# Side-chain edits in a minibinder against a Neisseria phage associated protein

The target is a phage associated protein from Neisseria.

Target sequence: METEYVYHDAVLLKAALAGRVFSLNVWLYPVYYPGGKEVRFEFEGCTDVSVFEHWLRQYAAVCVEDGDDECGLRVEGLAITGREGGLFTARFACDYLPVLRFNFSVLRETV

Starting binder sequence: MSLTERHIKKALENHIEYRQAAKTDGQNEERFKKLARKELELIIMIADQGGIPIYNEEEAKAYLAQ

Backbone model:
Amino acid sequence: METEYVYHDAVLLKAALAGRVFSLNVWLYPVYYPGGKEVRFEFEGCTDVSVFEHWLRQYAAVCVEDGDDECGLRVEGLAITGREGGLFTARFACDYLPVLRFNFSVLRETV
Amino acid sequence: MSLTERHIKKALENHIEYRQAAKTDGQNEERFKKLARKELELIIMIADQGGIPIYNEEEAKAYLAQ
């Protein structure tokens, strides 16, 4: 499923992997979304969770985790494309972190 | 420009932008202040990893002006 937001200059608040669900909480930049807008993405049915291992290690090293639930890194982009077999590929790019590419089956968005 | 210098420059630009946004967007003032602080902390961390003595905004600016 294609995303519908402008992600340039959004702020990554939190990322997590639980089982086969990768989640991102982002704050959409107020210039594009007046008042700011928090969106939670849940990428369900991730087919190869090993791809998150290195990215999450780097995420943990850069983001402060001692009771603060906001990472604060600026997002460069989130792109989702369809694949055969009912799958999608996501490409998530954030400042200071490696580009993350992964396959999933369902995207759920919560505002 | 080295990767370290690029990262410090980006973080300094973000820091300045967030400080200004905190002054002009009262609804999001506290979040922008927090973001500005986090960018400065990132500058200090990156500089330390590269052996560059930067501990505040003024030192970051001086480093980049060279």

All structures and effects on binding described here are computed predictions, not laboratory measurements.

## Candidate 1: H7->Y/Y18->Q/L35->A

H7->Y/Y18->Q/L35->A is expected to hurt badly compared with the reference, the best design so far, which for now is the starting binder. There, binder H7 rests against target Y96, Y18 grazes target V11, Y29 and R74, and L35 lies on target V11, W27 and G72. The candidate has no reliably predicted placement. Lost nonpolar contact may be responsible, but no single edit can be blamed.

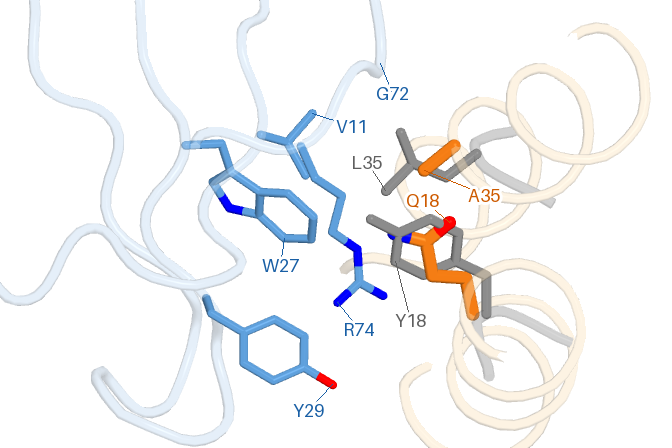
L35->A and Y18->Q near target V11, W27, Y29, G72 and R74, with old side chains gray, new ones orange and target residues blue. Only one of the repeated predictions is pictured each time, with dashes for its possible hydrogen bonds; the discussion ignores those that don't recur across predictions.

## Candidate 2: K10->A

K10->A is expected to make little difference. The lysine, in the binder's first helix, forms a salt bridge with target D95 and touches Y96, but also sits near the target's positive R74. Alanine makes no lasting contact, so an attraction and a repulsion may disappear together. The reference stays.

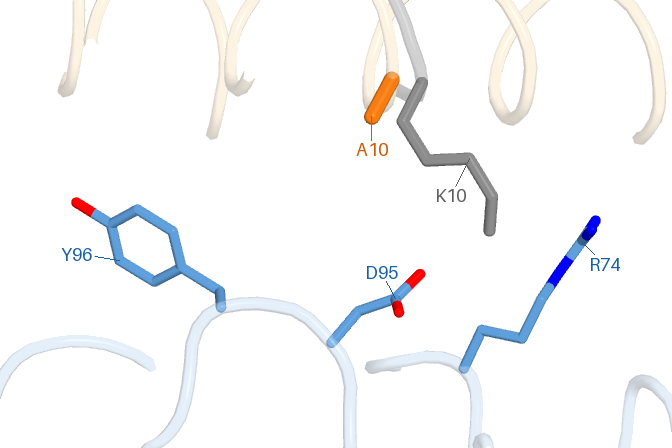
K10->A beside target R74, D95 and Y96.

## Candidate 3: N28->T

The loop edit N28->T is expected to hurt severely. Asparagine leans on target W27, whereas with threonine the binder cannot be placed with confidence. Threonine branches right next to the backbone, which may suit this loop or the neighboring ring poorly.

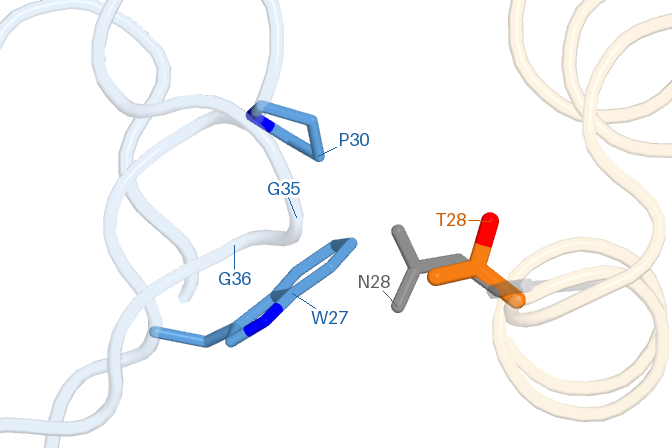
N28->T laid onto the reference pose, with target W27, P30, G35 and G36.

## Candidate 4: K10->I/A11->F/L42->M

No real change is expected from K10->I/A11->F/L42->M. Isoleucine gives up the salt bridge to target D95. Binder A11 has a backbone hydrogen bond with target Y96, while F11 instead presses against target L73 and Y96. M42 keeps leucine's contact with Y96 and adds target V62. The extra packing may only offset the lost polar contacts, and the edits are not kept.

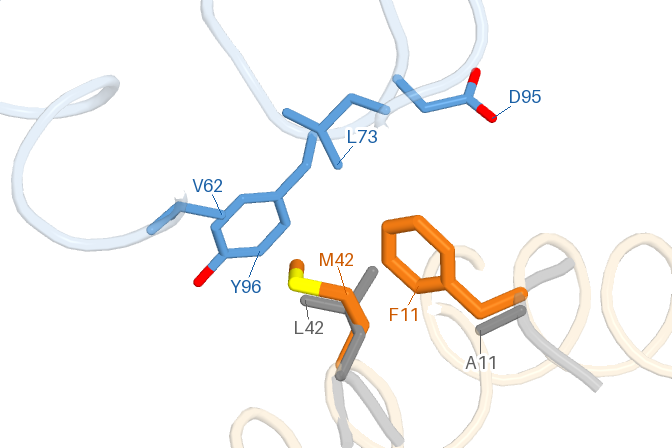
L42->M and A11->F among target V62, L73, D95 and Y96.

## Candidate 5: L35->V

L35->V, in the second helix, is expected to be roughly neutral. The shorter valine retains target V11 and G72 but exchanges W27 for R74, and the binder shifts. Its Y18 now meets target R74 and hydrogen-bonds to the backbone of D9, and its R31 reaches target L13. Meanwhile, binder H7, K10 and A11 lose contacts with target D95 and Y96. Gains and losses appear to balance, and leucine stays.

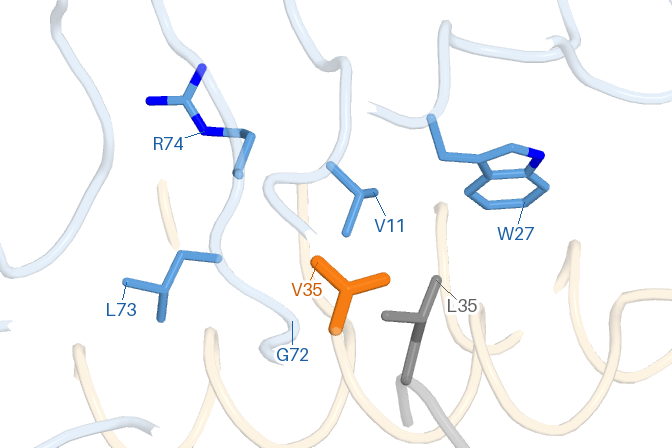
L35->V with target V11, W27, G72, L73 and R74.

## Candidate 6: Y18->I

Y18->I is expected to hurt. The tyrosine, in the first helix, only brushes target V11, Y29 and R74, yet isoleucine leaves the binder's position uncertain. Such light contacts do not explain the loss.

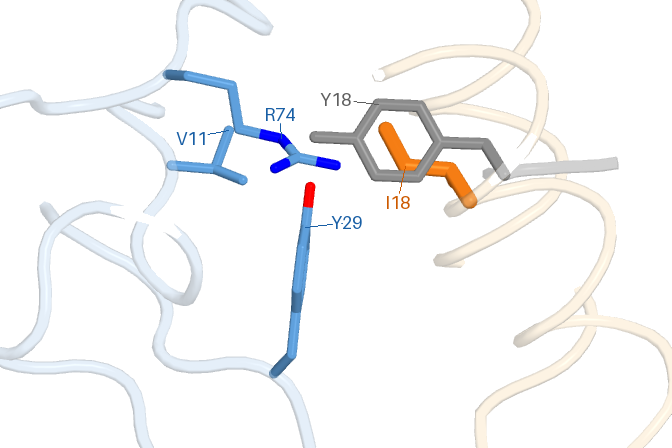
Y18->I near target V11, Y29 and R74.

## Candidate 7: H7->L/Q27->T/R31->Y

Together, H7->L/Q27->T/R31->Y are expected to hurt greatly. In the reference, H7 touches target Y96, Q27 skims target G35, and R31 lies against target W27 while forming salt bridges with E38 and E70. The candidate yields no dependable pose. Tyrosine cannot replace arginine's charge, a plausible cause that this combination does not isolate.

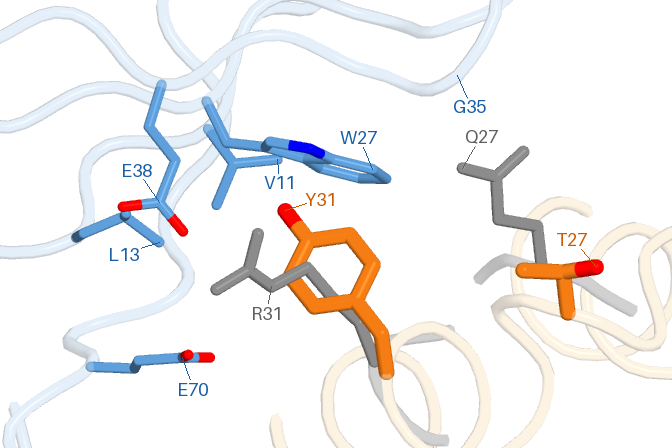
R31->Y and Q27->T laid onto the reference pose, near target W27, G35, E38 and E70.

## Candidate 8: K34->Q

K34->Q is expected neither to help nor to hurt. Glutamine drops the salt bridge to target D68 and finds no steady partner. The bridges from binder K10 to target D95 and from binder K38 to D68 also go, as does the contact of binder L35 with target W27. These interactions seem dispensable here, though the reference is unchanged.

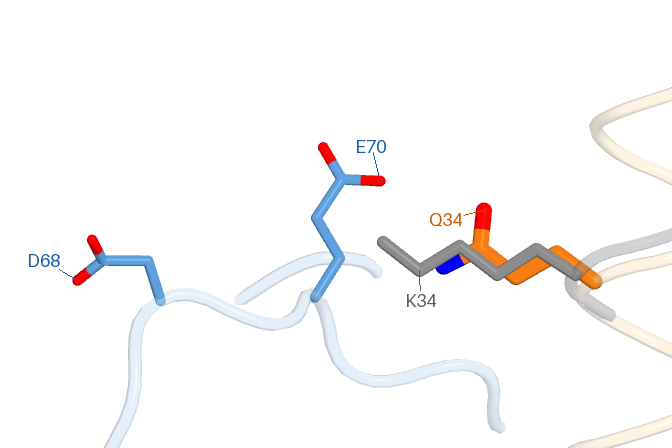
K34->Q beside target D68 and E70.

## Candidate 9: R31->E

Reversing a charge with R31->E is expected to hurt badly. Arginine, in the second helix, offers a long side chain to target W27 and a positive tip to target E38 and E70. Glutamate would face both acids with another negative charge. That repulsion probably explains why no convincing complex is predicted.

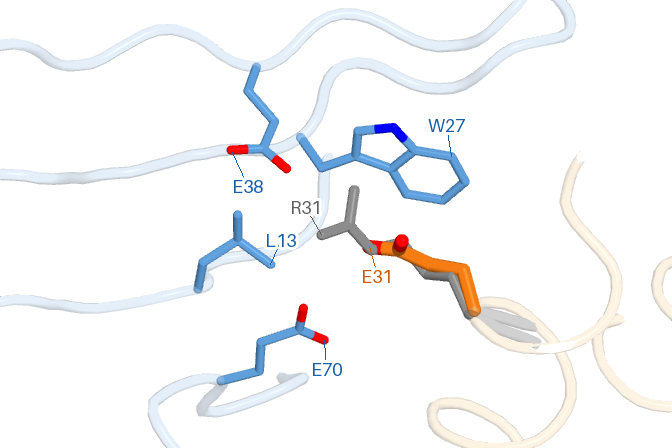
R31->E laid onto the reference pose, with target L13, W27, E38 and E70.

## Candidate 10: H7->F/R31->Y/F32->A

H7->F/R31->Y/F32->A is expected to hurt by a wide margin. It replaces the histidine beside target Y96, removes the charge paired with target E38 and E70, and deletes the ring covering target W27, Y29 and P30. The resulting pose is too uncertain to read. Changing two neighbors that both rest on W27 may be especially costly, but their shares are unknown.

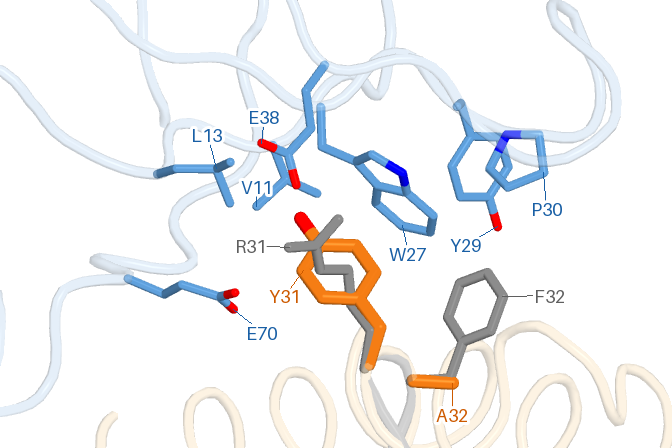
R31->Y and F32->A laid onto the reference pose, near target W27, Y29, P30, E38 and E70.

## Candidate 11: I46->F

I46->F is expected to help greatly. Isoleucine, in the second helix, hardly reaches target Y96, while phenylalanine settles against both Y96 and V62. Binder E39 also gains packing against Y96, and binder L42 against V62, although binder L35 leaves target W27. The longer aromatic side chain likely fills a nonpolar patch that isoleucine leaves open. This candidate becomes the reference.

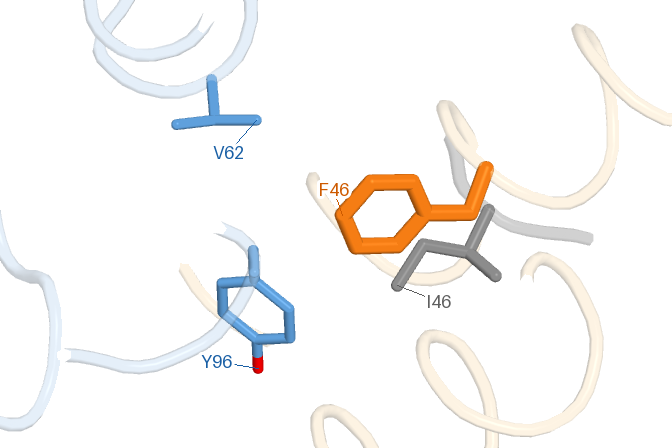
I46->F with target V62 and Y96.

## Candidate 12: R31->E/F32->R/E39->D

Against the new reference, R31->E/F32->R/E39->D is expected to hurt severely. An acid replaces the partner of target E38 and E70, a charged chain replaces the ring on target W27, Y29 and P30, and the glutamate that hydrogen-bonds to target Y96 is shortened. No trustworthy pose emerges. Given candidate 9, the reversal at binder position 31 could be enough.

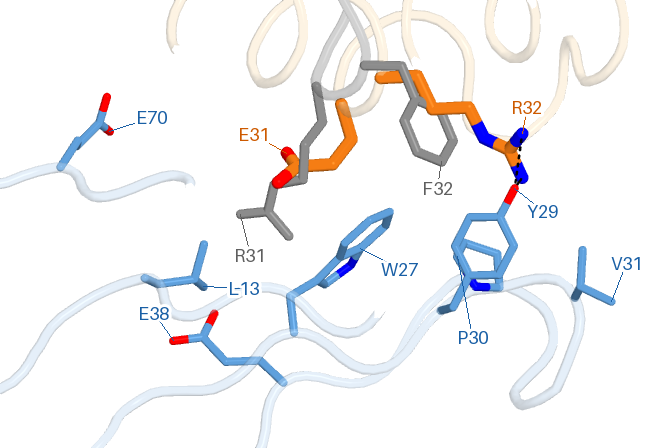
F32->R and R31->E near target W27, Y29, P30, E38 and E70.

## Candidate 13: N28->L/L40->M/E41->A

N28->L/L40->M/E41->A is expected to help. Leucine extends the contact at position 28 from target W27 to P30 and G35, a surface suited to a nonpolar side chain. Binder position 40 has no stable target contact before or after. A41 removes a negative charge near target D66 and sits against V64, while binder K38 gains contact with D66. Better loop packing and reduced repulsion may both contribute. All three edits enter the reference, joining F46.

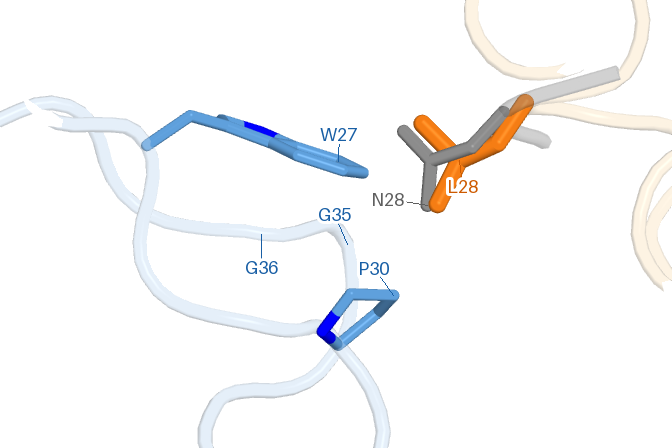
N28->L with target W27, P30, G35 and G36.

## Candidate 14: L28->Y/R31->M/K38->R

The combination L28->Y/R31->M/K38->R is expected to hurt a great deal. Y28 keeps leucine's contacts and adds hydrogen bonds to the target backbone at G35 and G36. M31 still touches target W27 but loses the bridges to E38 and E70. R38 loses the bridge to target D68, while bonding to the backbone of V64 and E70 and touching C71. The missing charge at binder position 31 is the likeliest cause, in line with earlier candidates, though it is not isolated.

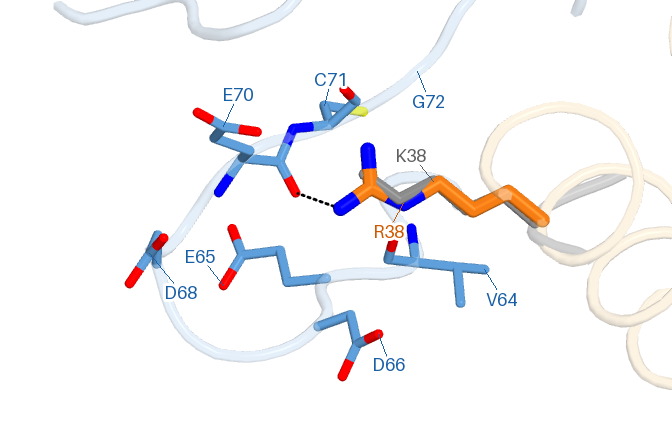
K38->R among target V64, D66, D68, E70 and C71.

## Candidate 15: A41->W

Enlarging a side chain through A41->W is expected to hurt. Alanine fits against target V64, whereas tryptophan only skims target A61 and V62. Binder R31 and R37 lose their bridges to target E70 and D66, respectively. Binder K34 picks up E70, and binder K38 trades packing on V64 for a hydrogen bond to the backbone of V62. The bulky ring seems to disturb its neighbors while adding little itself.

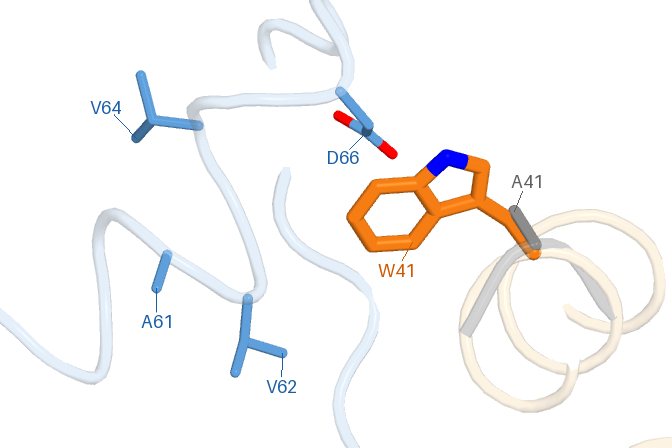
A41->W near target A61, V62, V64 and D66.

## Candidate 16: A21->L/L35->F/A41->M

With A21->L/L35->F/A41->M, binding is expected to stay about level. Binder position 21 still only grazes target Y29. F35 adds target L13 and W27 to V11 and G72, and M41 reaches target D66 as well as V64. However, binder F32 loses target Y29, and binder K38 loses D66. Contact appears to be redistributed, and the edits are not carried forward.

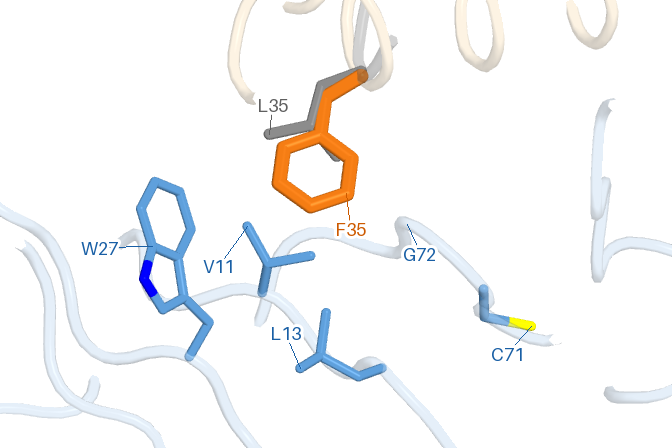
L35->F with target V11, L13, W27, C71 and G72.

## Candidate 17: K38->Y

K38->Y is expected to hurt. Lysine runs along target V64 and D66, pairs with D68 and hydrogen-bonds to the backbone of E70. Tyrosine instead bonds to the target backbone at V62 and V64 and touches C63, V64, C71, G72 and L73. Binder R31 and R37 again lose their bridges to E70 and D66, and binder L35 leaves G72. The ring's own contacts probably cannot repay this disruption along an acidic target loop.

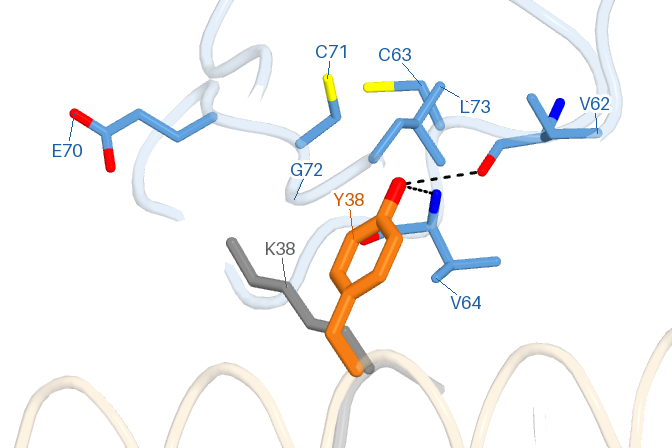
K38->Y among target V62, C63, V64, E70, C71, G72 and L73.

## Candidate 18: L3->E/H7->L/Q27->A

Little effect is expected from L3->E/H7->L/Q27->A. Binder positions 3 and 27 have no persistent target contact in either form. L7 touches target Y96 more lightly than histidine does, and binder E17 comes near the like-charged target D9. These changes seem tolerated, which suggests H7->L is not the main problem in candidate 7. The reference stands.

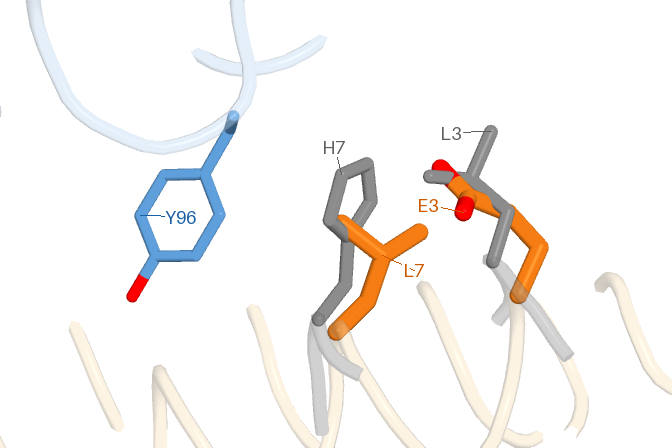
H7->L and L3->E, with target Y96.

## The final design

Candidate 13 is the best overall. It carries N28->L/L40->M/E41->A/I46->F and is predicted to bind far better than the starting binder.

Final binder sequence: MSLTERHIKKALENHIEYRQAAKTDGQLEERFKKLARKEMALIIMFADQGGIPIYNEEEAKAYLAQ

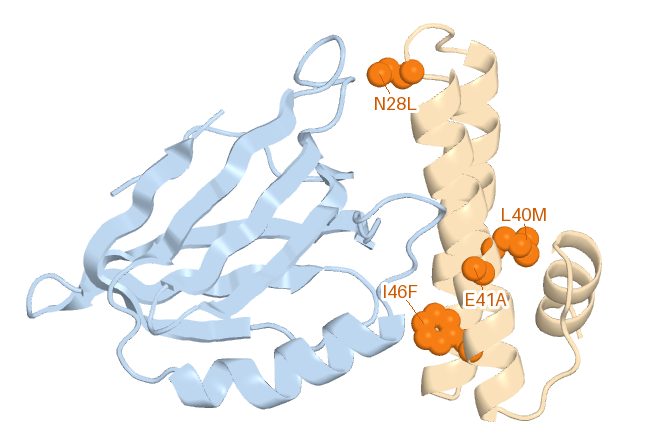
The whole final complex, with the target pale blue, the binder pale orange and side chains that differ from the start as orange spheres.

## What this target wants from a binder

The predictions favor nonpolar packing on two target patches, with positive charge facing the nearby acids. At target V62 and Y96, binder F46 gives the clearest single gain, supported by binder L42 and E39. Around target W27 and P30, the favored binder has leucine at 28 and phenylalanine at 32, though neither choice is tested alone. Binder position 35 accepts nonpolar side chains of several sizes.

Arginine is favored at binder position 31, opposite target E38 and E70, and every candidate replacing it is expected to hurt badly. Along the target's acidic loop, the predictions prefer lysine at binder position 38 and an uncharged residue such as alanine at 41. The charges of binder K10 and K34 seem to matter less.

The predictions argue against an acid at binder position 31, threonine at 28, isoleucine in place of Y18, and large rings at 38 or 41. Extra contacts are not enough in themselves, especially when they displace interactions the binder already has.